# Fitting a minibinder to an FAD-binding domain

The surface covered by this binder is a patch of β-strands and bordering loops, where nonpolar side chains lie beside polar groups and exposed backbone. It belongs to the FAD-binding FR-type domain of the heme-dependent oxidative N-demethylase beta subunit from Ectopseudomonas mendocina.

Target sequence: STLLDVRVAAIRELTPVIREYSFEALASTLPGFSAGSHVQLHLPNGRRNAYSLLSDPADTRQYRIAVRQQDASRGGSRYLHQHLKVGDRLRLSPPANLFPLH

Starting minibinder, 71 residues: QNLSLDEYEERFSKYMKENPFSSSPLLTEEEIGNDVAVYFYLFLEKNGIKLKSVEEFEEIAAELYKRIILQ

Predicted structure:
Amino acid sequence: STLLDVRVAAIRELTPVIREYSFEALASTLPGFSAGSHVQLHLPNGRRNAYSLLSDPADTRQYRIAVRQQDASRGGSRYLHQHLKVGDRLRLSPPANLFPLH
Amino acid sequence: QNLSLDEYEERFSKYMKENPFSSSPLLTEEEIGNDVAVYFYLFLEKNGIKLKSVEEFEEIAAELYKRIILQ
């Protein structure tokens, strides 16, 4: 499937160790998703991490995830906490749900 | 309000059934642990529960991961 080009629209500190990131599409709307879906972030350092989507499944304007800070020796969460800023661009794999609710 | 770990496990397990996050055997321990911690935070916020410290949060989240994910 095609990667989604997004920009960090907002970063909110939920706790001293958890940040919420909002992503918006650069040129189009974002696909809808079902409860229990995740996206995979394709980080500039080459790592790919999956995060469950917290936003409204019908919201085609933005996705929200939350990331717990890991210690400094760990990969994707460290990159996000140290380097990712509002306005930065990245690519996401589109929403996937390997065990959908029925 | 102070809940026991058994009470946290019971109430958080119910919360997770009502608010599912991705649970695939293809996900890494880090990814699953992230979701458990994030959803535990959301559970605490929804229920108005305030913990004493970040350390207490991390300790309870780790125990919930062991009980609910690892068994």
């Amino acid at each position: 499937s095609t990667l989604l080009d997004v920009r960090v629209a907002a970063i909110r500190e939920l706790t001293p160790v958890i940040r919420e990131y909002s992503f918006e599409a650069l040129a189009s709307t974002l696909p809808g998703f079902s409860a229990g879906s995740h996206v995979q972030l394709h980080l500039p350092n080459g790592r790919r991490n999956a995060y469950s989507l917290l936003s409204d499944p019908a919201d085609t304007r933005q996705y929200r995830i939350a990331v717990r800070q890991q210690d400094a020796s760990r990969g994707g969460s460290r990159y996000l906490h140290q380097h990712l800023k509002v306005g930065d661009r990245l690519r996401l794999s589109p929403p996937a749900n390997l065990f959908p609710l029925h | 309000q102070n809940l026991s770990l058994d009470e946290y496990e019971e109430r958080f397990s119910k919360y997770m059934k009502e608010n599912p996050f991705s649970s695939s055997p293809l996900l890494t321990e880090e990814e699953i642990g992230n979701d458990v911690a994030v959803y535990f935070y959301l559970f605490l916020e929804k229920n108005g529960i305030k913990l004493k410290s970040v350390e207490e949060f991390e300790e309870i989240a780790a125990e919930l991961y062991k009980r609910i994910i690892l068994q």

Binder helix 2 lay across the strands, meeting target A50, Y51, S52, A66 and R68. The loop before it reached target H38 and the stretch from L98 to L101, while helix 3 met target P16, V17, I18 and R68.

All structures and binding outcomes here are a computer model's predictions, not measurements. Each variant was made from, and compared with, the best design so far, called the template. Swaps always refer to the binder, and target residues are marked as such.

## 1. S23N

S23, in the binder's loop, only grazed target F99. Swapping it for asparagine left computed binding about the same. The longer side chain rested against target F99, but a polar amide probably gained little from an aromatic neighbour. The starting design remained the template.

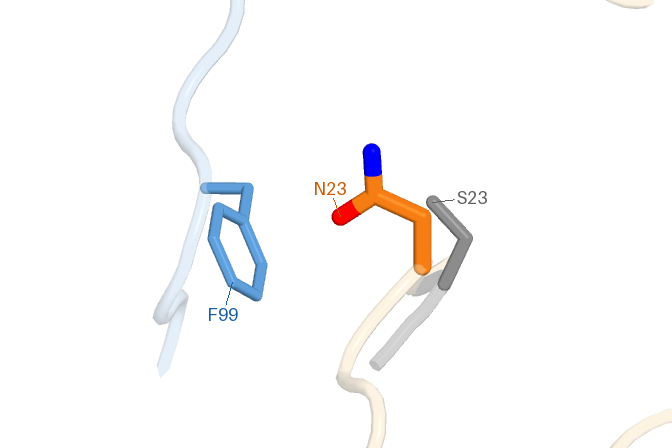
S23N beside target F99, with the old side chain in gray, the new one in orange and the target in blue. Here and below, any dashes link polar atoms that lie close in one sampled model; only those that persist from model to model count as bonds in the text.

## 2. A37R/V38E

In helix 2, A37 lay against target R68 and V38 against target A66. Computed binding fell sharply, and the binder could no longer be placed with confidence. An arginine beside target R68 may have been repelled, and a glutamate at a nonpolar contact would be costly to bury. Either could account for the loss.

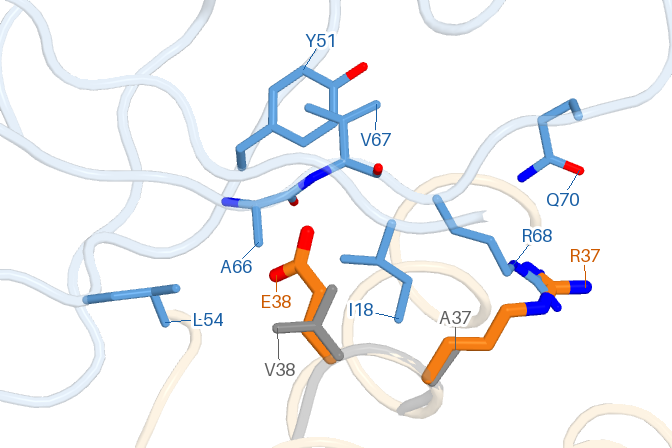
A37R/V38E laid onto the template's pose, near target I18, L54, A66 and R68.

## 3. M16L/V54W

M16 in helix 1 had no lasting contact with the target, while V54 in helix 3 touched target P16 and V17. Computed binding went up, and this variant became the template.

L16 stayed out of the interface, and W54 lay over target T15 and P16. Elsewhere, P20 met target A35, Y39 met target S52, and L42 met target L54. The broad tryptophan ring is the likelier cause, although neither swap was tested alone.

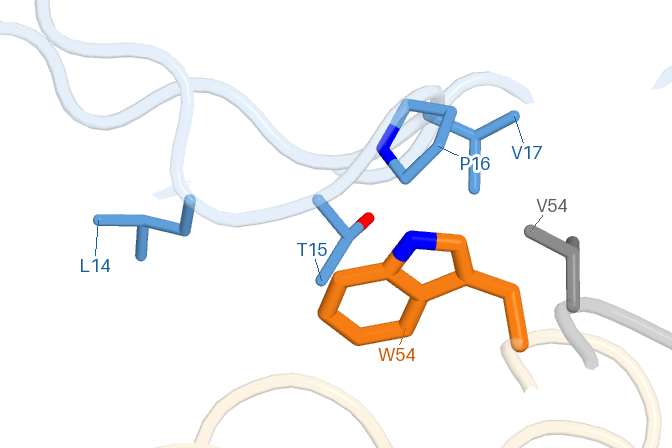
V54W with target L14, T15, P16 and V17.

## 4. S24F/E30Q

Loop residue S24 touched target L98. E30 in helix 2 lay against target Q70, hydrogen-bonding to it through the backbone, and also bonded to target S73. The pair sent computed binding far down.

F24 found no stable partner, while Q30 kept the backbone bond and turned to target R74. S22 gained bonds to target G36, but P20 left target L101 and Y39 left target S52. The bulky ring may have displaced the loop, though the lost charge could also matter.

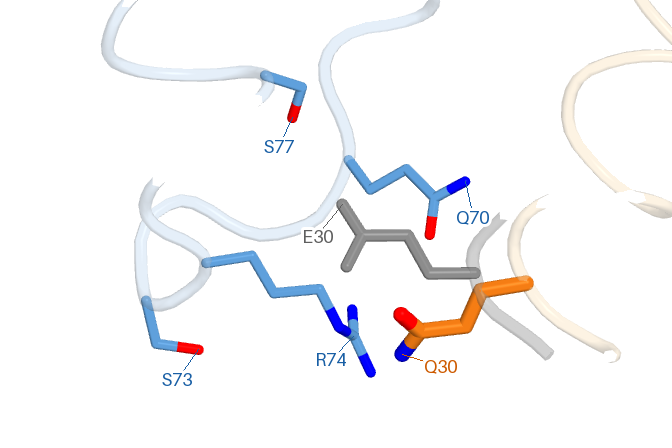
E30Q among target Q70, S73, R74 and S77.

## 5. A37F

A37 offered target R68 just a methyl group from helix 2. With phenylalanine there, computed binding rose, and the swap was carried forward. F37 kept the same partner. An aromatic ring can lie along an arginine's aliphatic stem or face its positive charge, so fuller coverage of target R68 plausibly explains the gain.

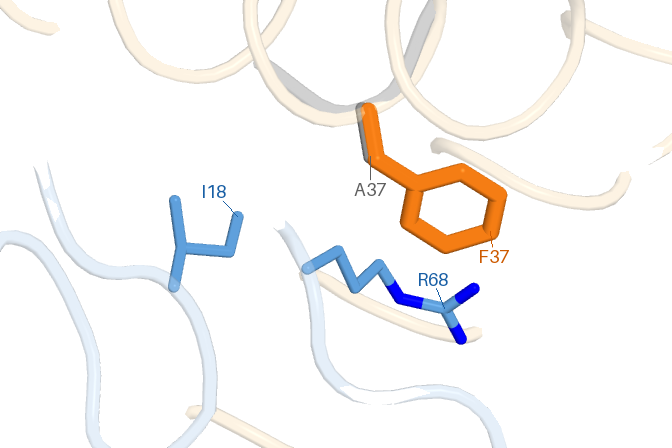
A37F next to target I18 and R68.

## 6. P20V

P20 in the loop sat against target A35. Valine made no appreciable difference to computed binding, and the template stood. V20 only brushed target H38, S52 and L101. S22 let go of target H38 and S52, while D35 gained a hydrogen bond to that histidine, so gains and losses may have cancelled.

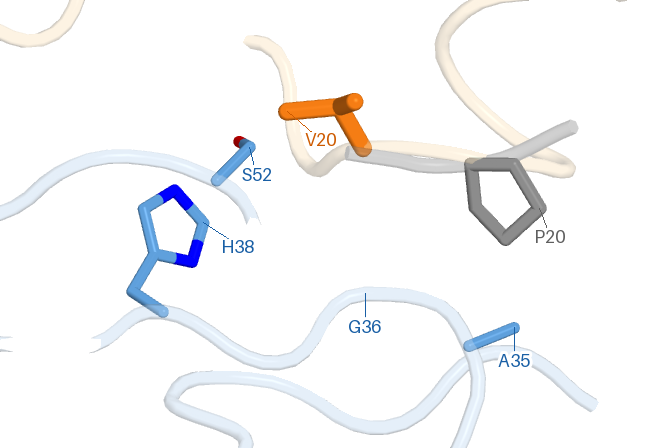
P20V with target A35, G36, H38 and S52.

## 7. S23D/F37Y

In this template, S23 had no regular partner and F37 leaned on target R68. Computed binding held about level, so neither swap was kept. D23 skimmed target F99, and Y37 stayed against the arginine. The ring seems to have been the useful feature at position 37, with no evident benefit from a hydroxyl.

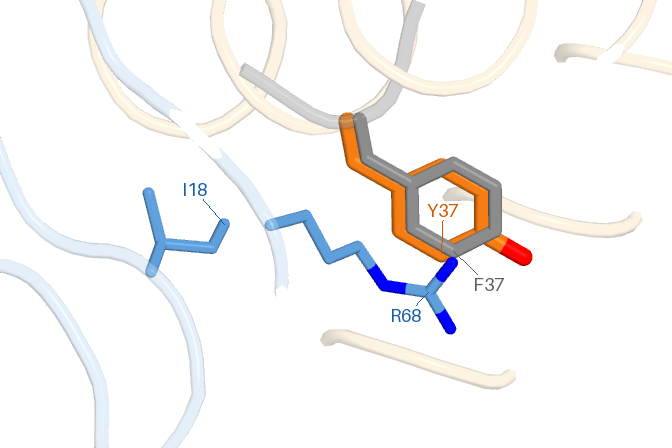
F37Y next to target I18 and R68.

## 8. P20K/G33E

P20 touched target A35, whereas G33 in helix 2 made no consistent contact. Computed binding increased, and both swaps entered the template.

K20 still met target A35, and E33 formed a salt bridge with target R68. L27 gained contact with target L98 and D35 bonded to target H38, while S22 released target H38 and S52. The salt bridge is an attractive explanation, and replacing glycine often steadies a helix, but the loop swap may have contributed too.

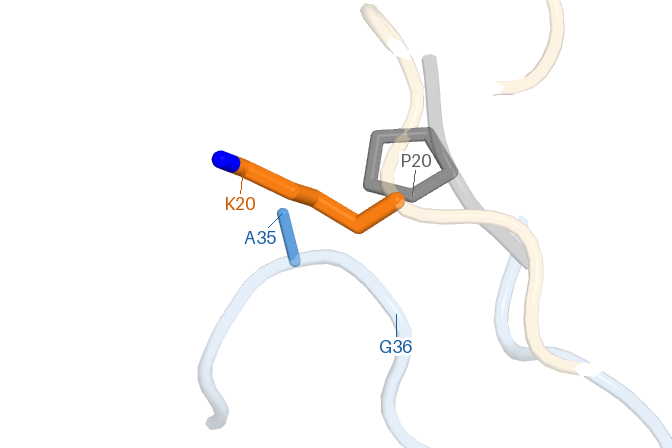
P20K beside target A35 and G36.

## 9. L27F/Y41S

Loop residue L27 nestled against target H38 and L98, and Y41 in helix 2 covered target L14 and T15. Computed binding went down.

F27 kept the leucine's partners, but S41 scarcely reached the target. The hydrogen bonds from E30 to target S77 and from D35 to target H38 disappeared, and gains such as a salt bridge from E45 to target R12 did not compensate. Serine probably left its patch uncovered, although F27 may also have shifted the helix.

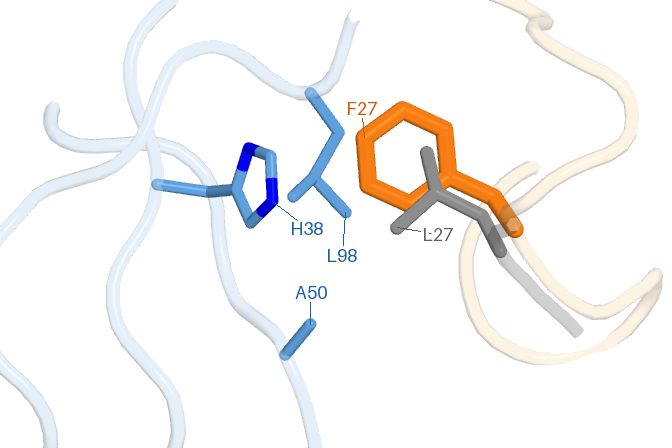
L27F among target H38, A50 and L98.

## 10. P25Y/Y41I

P25 in the loop had no persistent target contact, and Y41 lay on target L14 and T15. The result was a drop in computed binding. Y25 remained unengaged, while I41 touched target L14 and I18. A β-branched side chain may suit this helix position less well, or the loop may have missed the stiffness of proline.

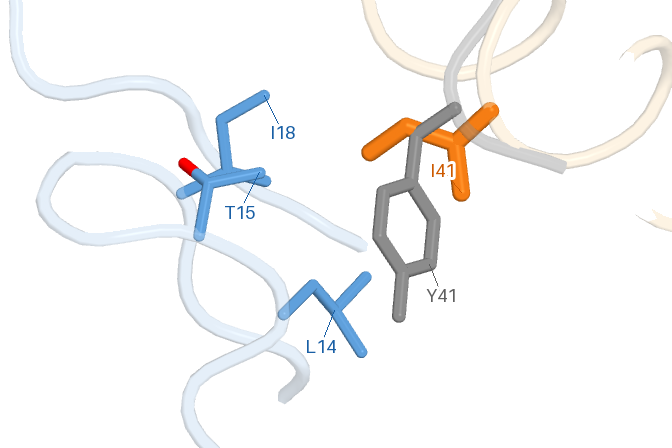
Y41I with target L14, T15 and I18.

## 11. L26P/E31G

L26 in the loop lightly touched target L98. E31 in helix 2 rested on target A50 and hydrogen-bonded to its backbone. Computed binding declined.

P26 only grazed target H38, and G31 held nothing. L27 moved from target L98 to target A50, E30 lost its bond to target S77, and N34 came off target Y51. Glycine probably both removed an anchor and loosened the helix, though the new proline could have bent the loop as well.

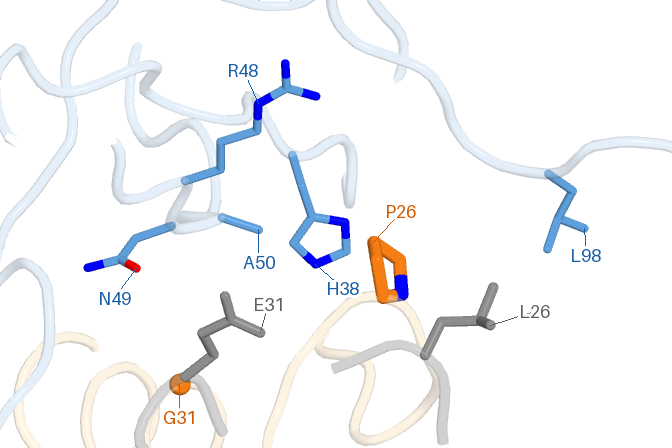
L26P/E31G near target H38, N49, A50 and L98.

## 12. P25L/F57Y

P25 lacked a steady partner, and F57 in helix 3 pressed against target I18. These swaps lowered computed binding. L25 was still unengaged, Y57 still met target I18, and Y41 even gained a hydrogen bond to the backbone of target L14. The contacts do not explain the loss, although variant 10 also removed P25, which hints at a role in loop shape.

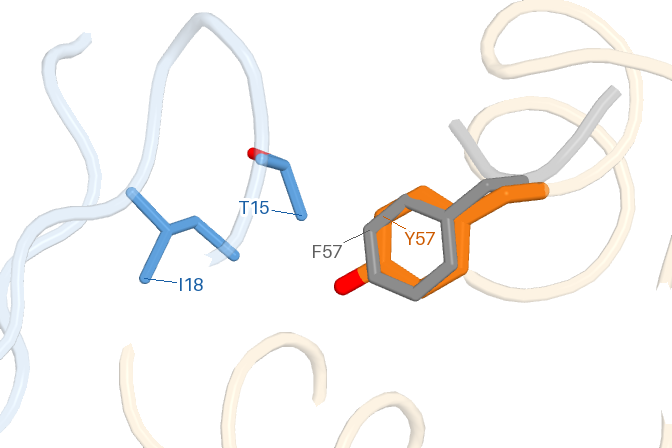
F57Y beside target T15 and I18.

## 13. E33T/N34K

E33 formed a salt bridge with target R68. Its helix neighbour N34 lay against target Y51 and hydrogen-bonded to the backbone of target A66 and R68. Computed binding plunged, leaving no reliable model of the complex. Asparagine's compact amide can both donate and accept hydrogen bonds, which lysine cannot copy. That mismatch, the loss of E33's charge, or both probably undid the fit.

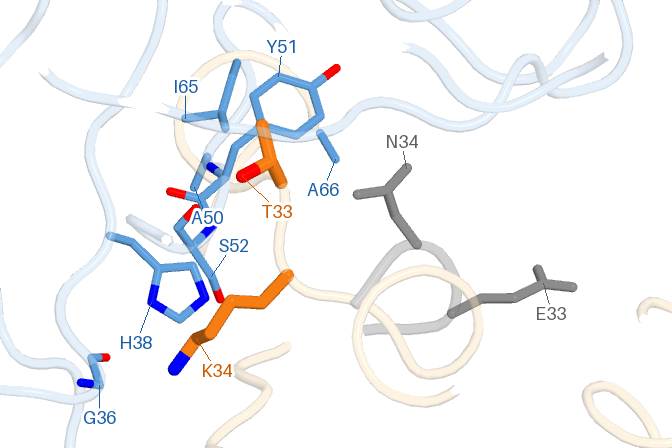
E33T/N34K superimposed on the template's pose, near target A50, Y51, S52 and A66.

## 14. D35L/E58Y

D35 in helix 2 hydrogen-bonded to target H38 and S52, and E58 in helix 3 paired with the charge of target R68. There was a large fall in computed binding, and the binder's position became uncertain. Leucine's side chain cannot hydrogen-bond and tyrosine is neutral, so at least one of these carboxylates was probably important.

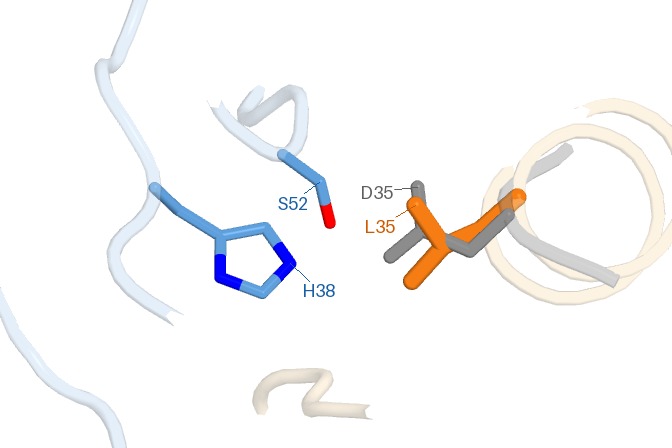
D35L laid onto the template's pose, beside target H38 and S52.

## 15. V38L/W54T

V38 fitted against target L54 and A66, while the binder's W54 covered target T15 and P16. Computed binding dropped steeply.

L38 kept the same partners, and T54 and E58 touched target V17. Y39 lost target S52 and L42 lost target L54, contacts that had arrived in variant 3 along with the tryptophan. Removing that ring probably hurt, and the larger leucine may also have propped helix 2 away from the strands.

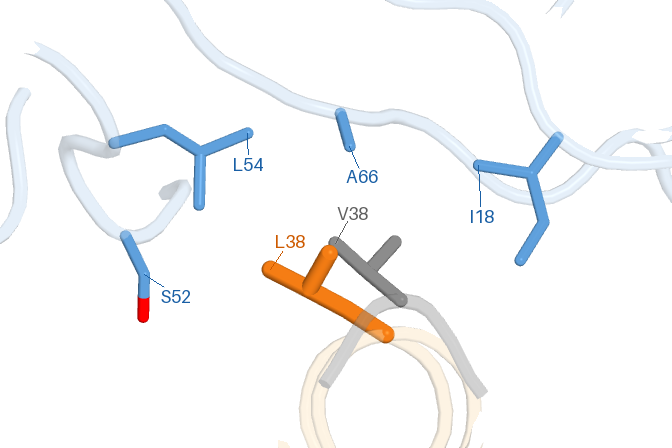
V38L among target I18, S52, L54 and A66.

## 16. E30Y/E33W

E30 touched target Q70 and hydrogen-bonded to target S77, and E33 paired with target R68. With aromatic residues at both sites, computed binding went down a long way. Y30 merely brushed target Q70, and W33 skimmed target R68 and Q70, though S22 gained contact with target F99. At this polar edge, bulk apparently could not replace hydrogen bonding and complementary charge.

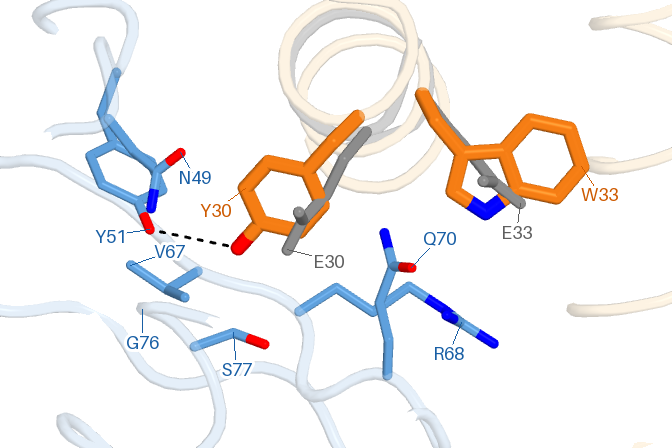
E30Y/E33W near target Y51, R68, Q70 and S77.

## 17. F21W/Y41L

F21 in the loop just reached target P100, and Y41 rested on target L14 and T15. Computed binding was essentially unchanged, and the template was retained. W21 settled against target F99, while L41 preserved the tyrosine's contacts, as serine and isoleucine had not. Covering this patch may matter more than having a ring, unless W21 masked a cost.

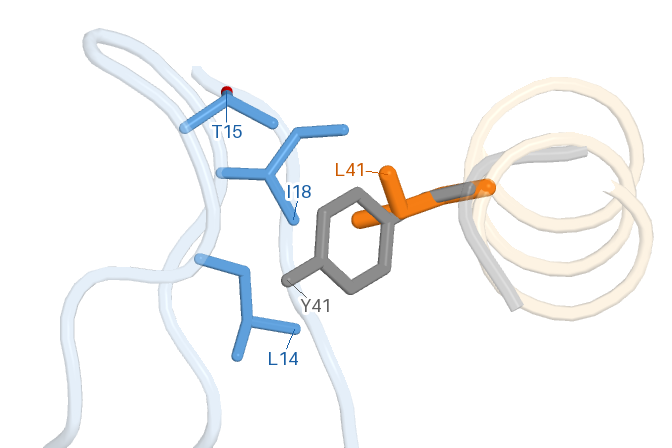
Y41L with target L14, T15 and I18.

## 18. E31D/N34H

E31 bonded to the backbone of target A50, and N34, lying against target Y51, bonded to that of target A66 and R68. Computed binding decreased greatly.

The shorter D31 hardly reached target N49 and A50. H34 touched target Y51, V67 and R68 but kept only the bond to the arginine's backbone. E30 lost target Q70 and S77, and E33 lost its salt bridge. Backbone groups have little freedom to move, so even chemically similar replacements may have spoiled the geometry.

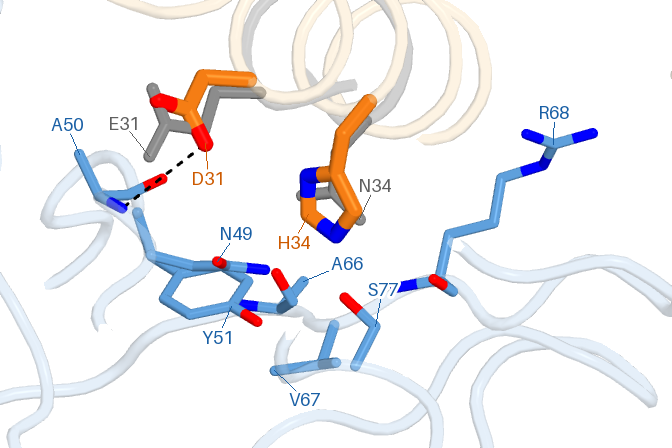
E31D/N34H among target A50, Y51, A66 and R68.

## 19. L27K/F37L

L27 lay against target H38 and L98, and F37 against target R68. This variant's computed binding fell far below the template's.

K27 made only glancing contact with target H38 and S52, and D35 lost its bond to that histidine. L37 touched target I18 and R68. Lysine probably suited the leucine's partly nonpolar niche poorly, and losing the ring beside the arginine may have added to the cost.

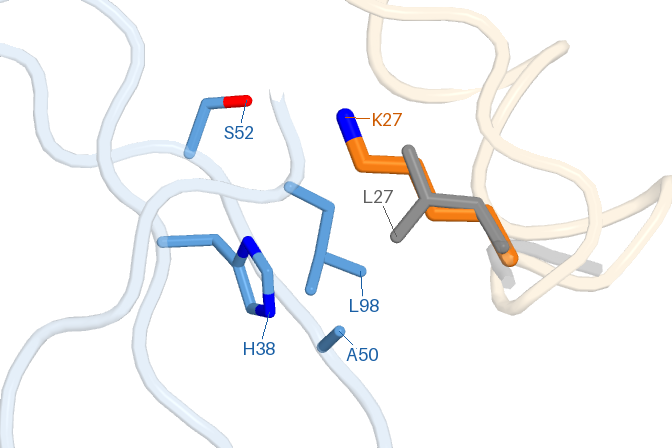
L27K with target H38, A50, S52 and L98.

## The best design and what the target favors

The best design was variant 8, which carried M16L/P20K/G33E/A37F/V54W relative to the start. Its computed binding was far above that of the starting design, and its interface was predicted with confidence.

Final sequence: QNLSLDEYEERFSKYLKENKFSSSPLLTEEEIENDVFVYFYLFLEKNGIKLKSWEEFEEIAAELYKRIILQ

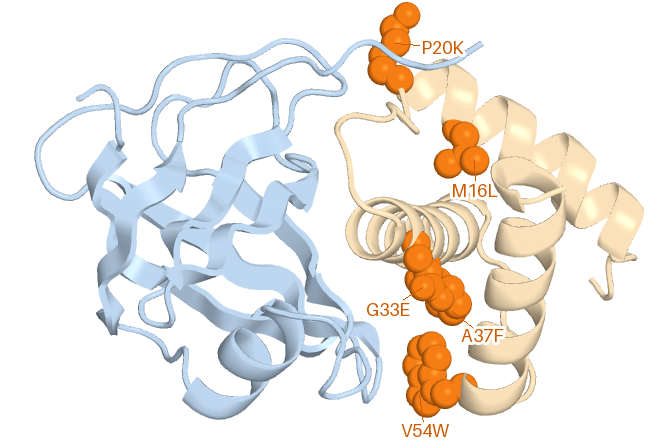
The whole final complex, with the target in pale blue, the binder in pale orange and the side chains that differ from the start as orange spheres.

The predictions favored a precisely fitted polar face on helix 2: E30 at target Q70 and S77, E31 and N34 bonded to the target backbone, and D35 at target H38 and S52. They also favored surrounding target R68 with acidic E33 and E58 and an aromatic ring at position 37. Only that ring's benefit was isolated by a single swap; the other preferences are inferred from paired swaps and contacts.

Around this polar centre, the favored side chains were largely nonpolar: leucine at 27, a compact valine at 38, tyrosine or perhaps leucine at 41, tryptophan at 54 over target T15 and P16, and phenylalanine at 57 against target I18. Loop positions 20, 21 and 23 appeared tolerant of change.

The predictions argued against putting charges at the nonpolar sites, shrinking 41 or 54 to small polar residues, and altering the loop from 24 to 27. Above all, they favored keeping the length and chemistry of the acidic and amide side chains that anchored helix 2.